The target is a PAAR domain-containing protein from Pseudomonas, possibly a single domain of it, and the binder is an antibody Fv. Every structure and binding effect described here is computed, not measured. Residues are numbered sequentially along each chain, with no antibody numbering scheme.

Target: MEINTTLTERYTNEESAEFLSAQPPIAIYRLATQGSQTRNGGVIQQATTKMEITLSGGQIVRVAQVGDEVQYPDGSTAQIVTGSGQETGDMALVGSRLSNGDEIIDTPQGTVYFVHYEGIPMAEDFLPPVEG

Starting design: VH: DVQLQESGPSLVKPSQTLSLTCSVTGDSISNGPWSWIRKFPGNRLEYMGYVSPEGEKVYNPSLKSRISITRDTSKNQYYLDLNSVTTEDTATYYCANPPLGYWGQGTLVTVSA VL: DIVLTQSPATLSVTPGNSVSLSCRASQSVSFYLHWYQQKSHESPRLLIKYAFFRESGIPSRFRGRGRGTRFRLSINSVETEDFGMYFCQQSRNLLATFGGGTKLEIK

The starting design places its second heavy-chain loop against two stretches of the target. Heavy-chain Y50 and E56 hydrogen-bond to the target's loop around T111, while heavy-chain K57 pairs backbone to backbone with T54 on a target strand. The light chain reaches target A17, M51, E87, M91 and I120, among others. Each variant is built on the best design so far, called the reference, and compared with it.

Heavy-chain S52 grazes target T111, and light-chain F52 has no lasting contact. How does a variant with heavy-chain S52K and light-chain F52W fare? It is predicted to fare far worse. No reliable binding arrangement emerges, so contacts cannot explain the loss, though both side chains grow and crowding is possible.

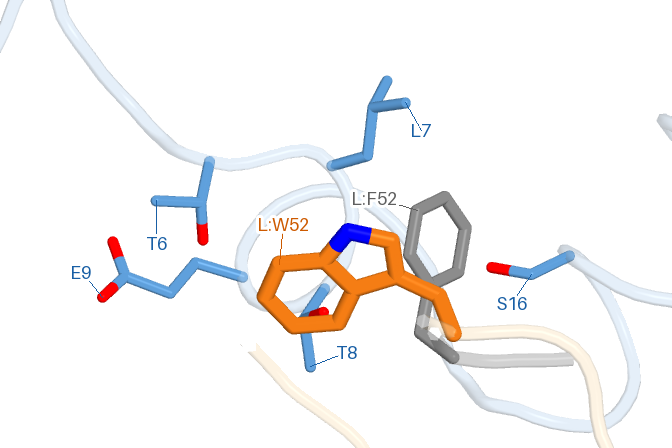
Light-chain F52W is overlaid on the earlier complex near target T6, L7, T8, E9 and S16, with the old side chain gray, the new one orange and the target's residues blue. Throughout, dashed lines are the polar contacts of just the one model drawn; the text counts only contacts that most of the models share.

Light-chain F53 rests on target A17, in a helix. True or false: light-chain F53L, with heavy-chain S52A beside target T111, would boost affinity? False; predicted affinity goes down. The leucine still meets A17 and the alanine still grazes T111, but heavy-chain Y50 stops packing against T111. That loss may outweigh new light-chain contacts with target N13 and E14.

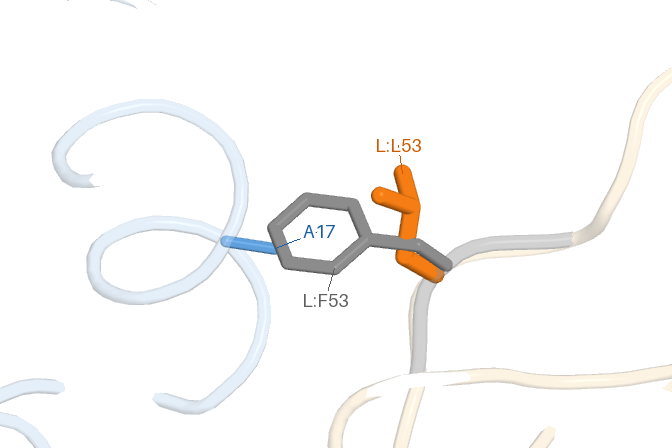
Light-chain F53L is shown with target A17, the old binder overlaid on the new complex.

Light-chain L94, in the third loop, lies against target M91. Does a variant with light-chain L94F and F53T, the latter at target A17, bind more tightly than the reference? Yes, it is predicted to, and it becomes the reference. The binder shifts, the threonine only brushes A17, and F94 settles against target M51 and V112. An aromatic ring plausibly suits this greasy patch, although either mutation could contribute.

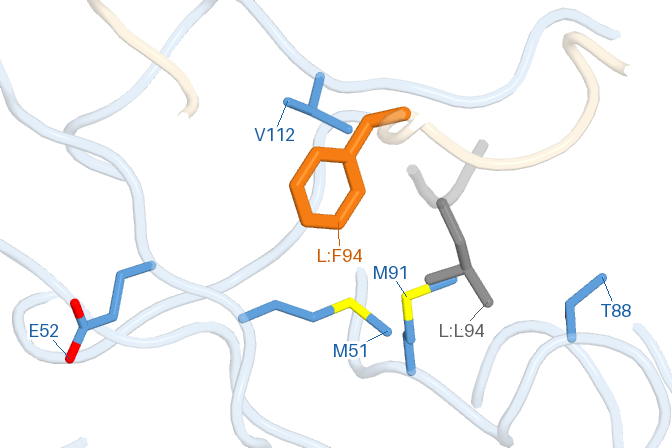
Light-chain L94F is shown among target M51, E52, T88, M91 and V112.

Heavy-chain P33 has no steady partner, light-chain Y32 now skims target Y117, and light-chain F52 leans on target A17. Is a variant with heavy-chain P33K and light-chain Y32E and F52S worth pursuing? Yes, its modelled binding is better, and all three mutations carry forward. With the binder repositioned, K33 hydrogen-bonds to the backbone of target T111, E32 lies against Y117, and S52 hardly reaches A17. Lysine offers a long hydrogen-bond donor that proline lacks, which may be part of the gain.

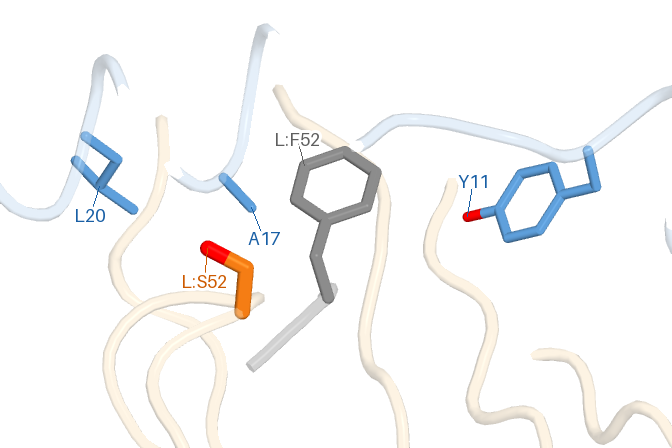
Light-chain F52S is shown near target Y11, A17 and L20.

Heavy-chain K33 and Y50 both hydrogen-bond to target T111, and heavy-chain G55 passes lightly over target T54 to S56. Could heavy-chain K33N, Y50T and G55M together cost the binder some grip? Yes, the predicted grip loosens. N33 only grazes T111, and T50 loses steady contact. M55 meets target S56 and heavy-chain S52 gains a bond to T111, but these apparently cannot make up for shortening the side chains at 33 and 50.

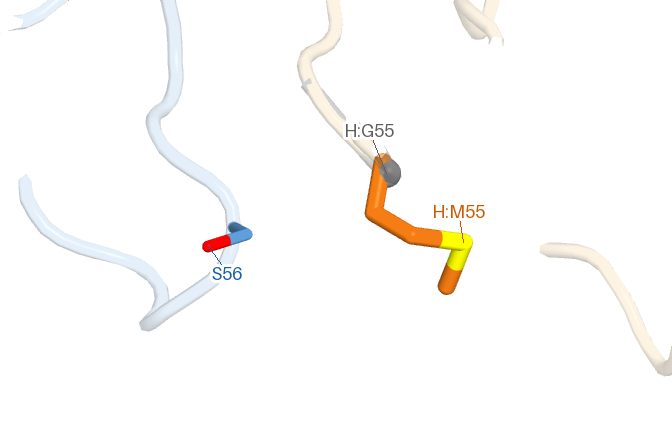
Heavy-chain G55M is shown beside target S56.

Heavy-chain E56 lies against target L55, Q109 and T111 and hydrogen-bonds to the backbone of G110 and T111. Heavy-chain V58 touches target I53, and light-chain T53 brushes target S21. How does the combination of heavy-chain E56L and V58I with light-chain T53S compare with the reference? It is predicted to do far worse, with no dependable placement on the target. E56L is the natural suspect, since leucine cannot accept the backbone's hydrogen bonds and the other changes are conservative.

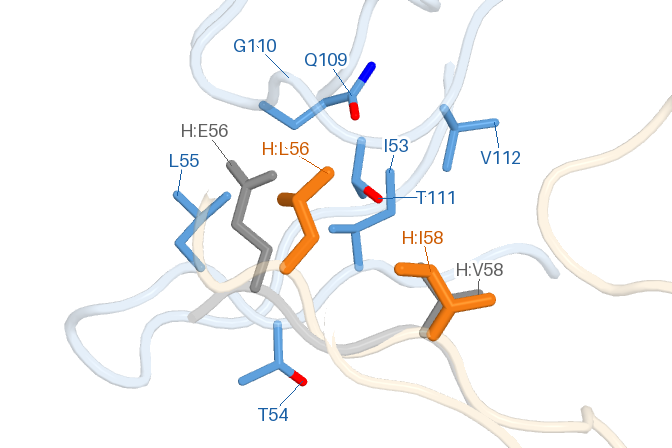
Heavy-chain E56L and V58I are overlaid on the earlier complex near target I53 to L55 and Q109 to V112.

Heavy-chain Y50 both bonds to and presses against target T111, which heavy-chain S52 just reaches. True or false: heavy-chain Y50G with S52D would raise affinity? False; computed affinity falls. D52 hydrogen-bonds to T111, but G50 has no steady contact, and the shifted binder loses the contact between heavy-chain V58 and target I53. A new polar bond seems a poor trade for the tyrosine's ring and hydroxyl.

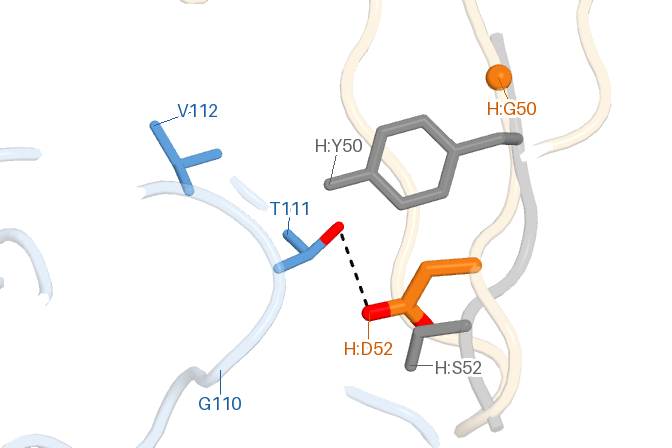
Heavy-chain Y50G and S52D are shown beside target G110, T111 and V112.

Light-chain F94 covers target M51, E52 and V112, while heavy-chain Y50 still holds target T111. Does a variant with heavy-chain Y50K and light-chain F94L bind more tightly? No, it is expected to bind less tightly. L94 finds hydrophobic partners in target L31, M51, M91 and V112, but K50 only skims T111 and V112. Every replacement of Y50 so far gives up its hold on T111, suggesting that the tyrosine matters, though other mutations always accompany it.

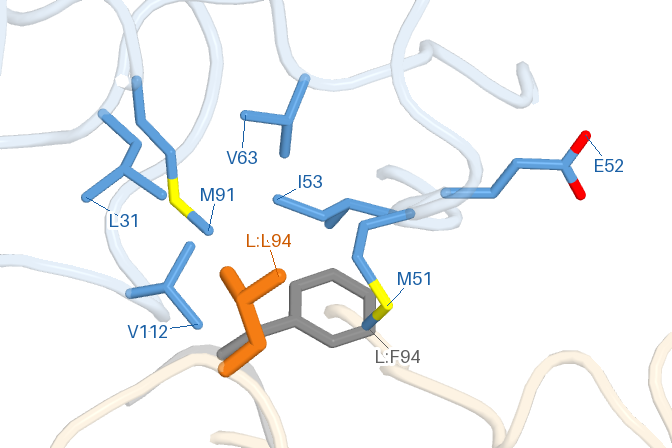
Light-chain F94L is shown among target L31, M51, M91, V112 and their neighbors.

Heavy-chain E54 makes slight contact with target S56, as light-chain S30 does with target I120. Is a variant with heavy-chain E54L and light-chain S30R worth pursuing? Yes, it is predicted to bind better, and it takes over as the reference. L54 rests on target G110, and R30 hydrogen-bonds to the backbone of target P121. As the binder shifts, heavy-chain S52 and E56 gain bonds to T111 itself, while Y50 keeps only its packing. Leucine may profit from the exposed surface of a glycine, and arginine from its longer reach.

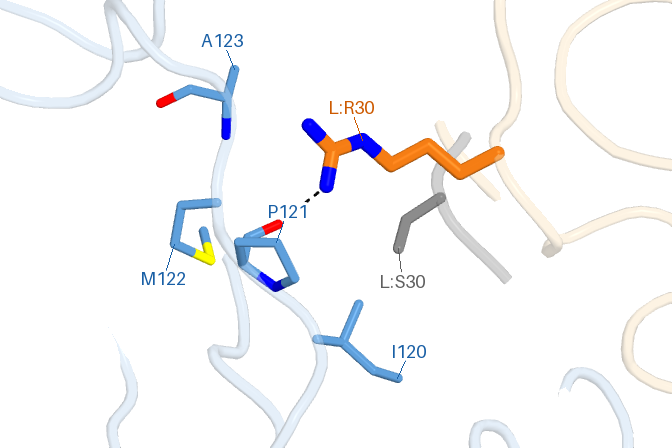
Light-chain S30R is shown beside target I120, P121, M122 and A123.

Heavy-chain K57 lies against target T54 and shares a backbone hydrogen bond with it, while light-chain R92 now only brushes target E87 and T88. Could heavy-chain K57N with light-chain R92Q weaken the grip? No, the modelled grip stays about as before, and the reference is kept. N57 preserves the backbone bond, and Q92 meets target F114. A bond between backbones needs no particular side chain, which probably explains the tolerance at 57.

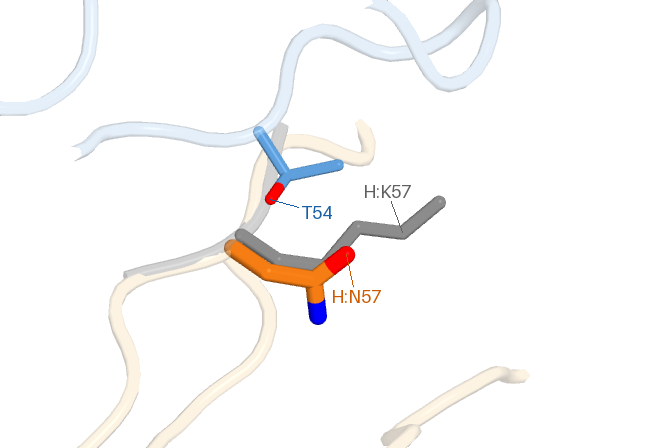
Heavy-chain K57N is shown with target T54.

Heavy-chain S52 and E56 both hydrogen-bond to target T111, and heavy-chain G55 skims target L55 and S56. How does a variant with heavy-chain S52Y, G55Q and E56R fare? Far worse, by prediction. The binder sits differently altogether: Y52 meets target P73 and D74, R56 forms a salt bridge with D74, and Q55 has no steady partner. Added bulk and a reversed charge probably no longer fit the T111 loop, and the new site appears a poor substitute.

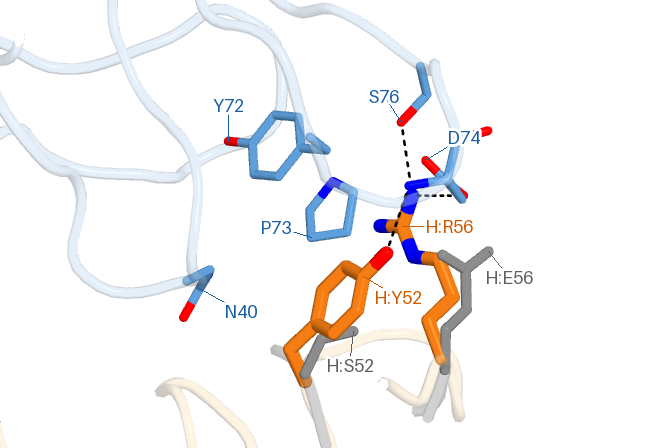
Heavy-chain E56R and S52Y are shown near target Y72, P73, D74 and S76, the old binder overlaid on the new complex.

Heavy-chain S52 sits snugly against target T111, and light-chain F94 against target M51 and V112. True or false: heavy-chain S52N with light-chain F94L would improve affinity? False; predicted affinity drops sharply, and no convincing complex forms. The earlier variant with F94L lost less, hinting that asparagine fits poorly at 52, but that variant had a different reference and partner mutation.

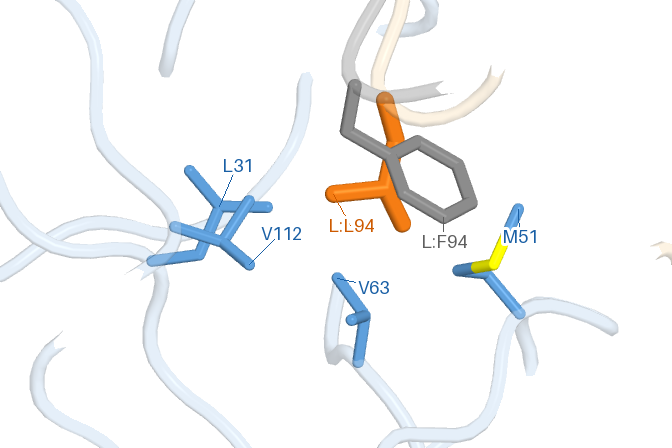
Light-chain F94L is shown near target L31, M51, V63 and V112.

Heavy-chain E56 bonds to target G110 and T111, and light-chain Q27 to the backbone of target E87. Does a variant with heavy-chain E56D and light-chain Q27N bind more tightly? No, it is computed to bind about as tightly, so the reference stands. D56 keeps contact with target L55 and a bond to T111, and its backbone partner becomes target S56. N27 hardly reaches E87. Unlike leucine or arginine, aspartate retains the carboxylate, which may be what position 56 needs.

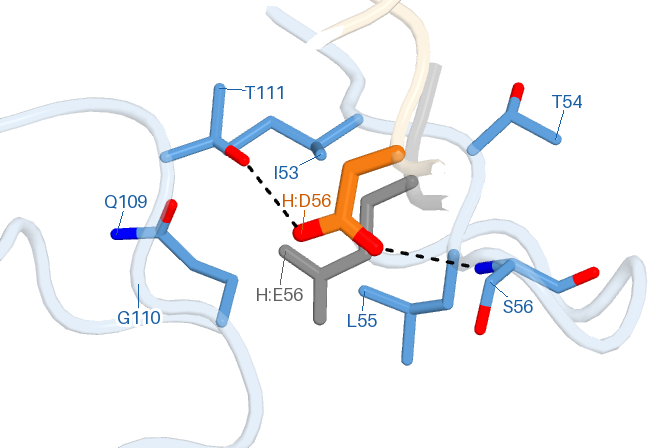
Heavy-chain E56D is shown between target I53 to S56 and Q109 to T111.

Heavy-chain L54 rests on target G110, light-chain S52 grazes target E14 and A17, and light-chain F94 covers target M51 and V112. Is a variant with heavy-chain L54I and light-chain S52T and F94G worth pursuing? No, its predicted binding is far worse, with no credible position on the target. Removing the ring from the hydrophobic patch is the likeliest cause, although the milder mutations cannot be cleared.

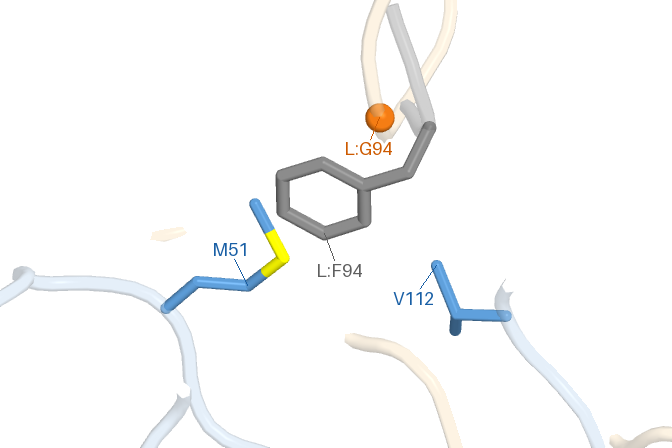
Light-chain F94G is overlaid on the earlier complex beside target M51 and V112.

The best design overall carries heavy-chain P33K and E54L with light-chain S30R, Y32E, F52S, F53T and L94F. It is predicted to bind far better than the start, through a confidently modelled interface.

Final design: VH: DVQLQESGPSLVKPSQTLSLTCSVTGDSISNGKWSWIRKFPGNRLEYMGYVSPLGEKVYNPSLKSRISITRDTSKNQYYLDLNSVTTEDTATYYCANPPLGYWGQGTLVTVSA VL: DIVLTQSPATLSVTPGNSVSLSCRASQSVRFELHWYQQKSHESPRLLIKYASTRESGIPSRFRGRGRGTRFRLSINSVETEDFGMYFCQQSRNFLATFGGGTKLEIK

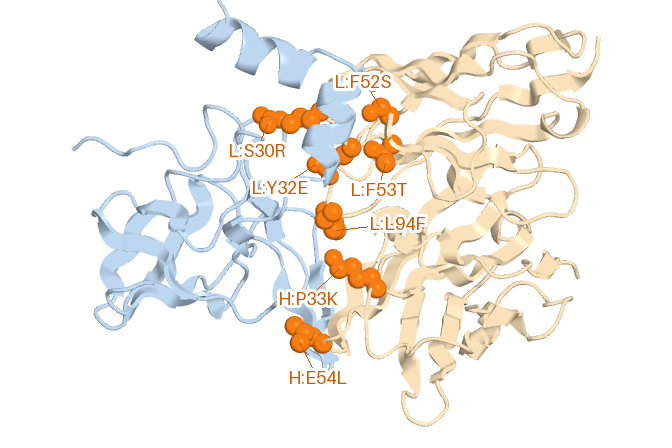
The whole final complex shows the target in pale blue and the binder in pale orange, with orange spheres marking the side chains that differ from the start.

What does this target want from a binder? Since the mutations come in groups, each position's role is an inference, but the predictions favor a close hold on the target's G110 and T111. On the heavy chain, that means lysine at 33, tyrosine at 50, a small serine at 52, leucine at 54 and an acidic side chain at 56. Heavy-chain 57 pairs with target T54 through its backbone and accepts lysine or asparagine.

On the light chain, the predictions favor phenylalanine at 94 against target M51 and V112, and arginine at 30 reaching the backbone of target P121. Small polar residues serve at light-chain 52 and 53, where close contact with target A17 seems dispensable. They argue against replacing heavy-chain Y50 or S52, removing the acid at heavy-chain 56, or shrinking light-chain F94.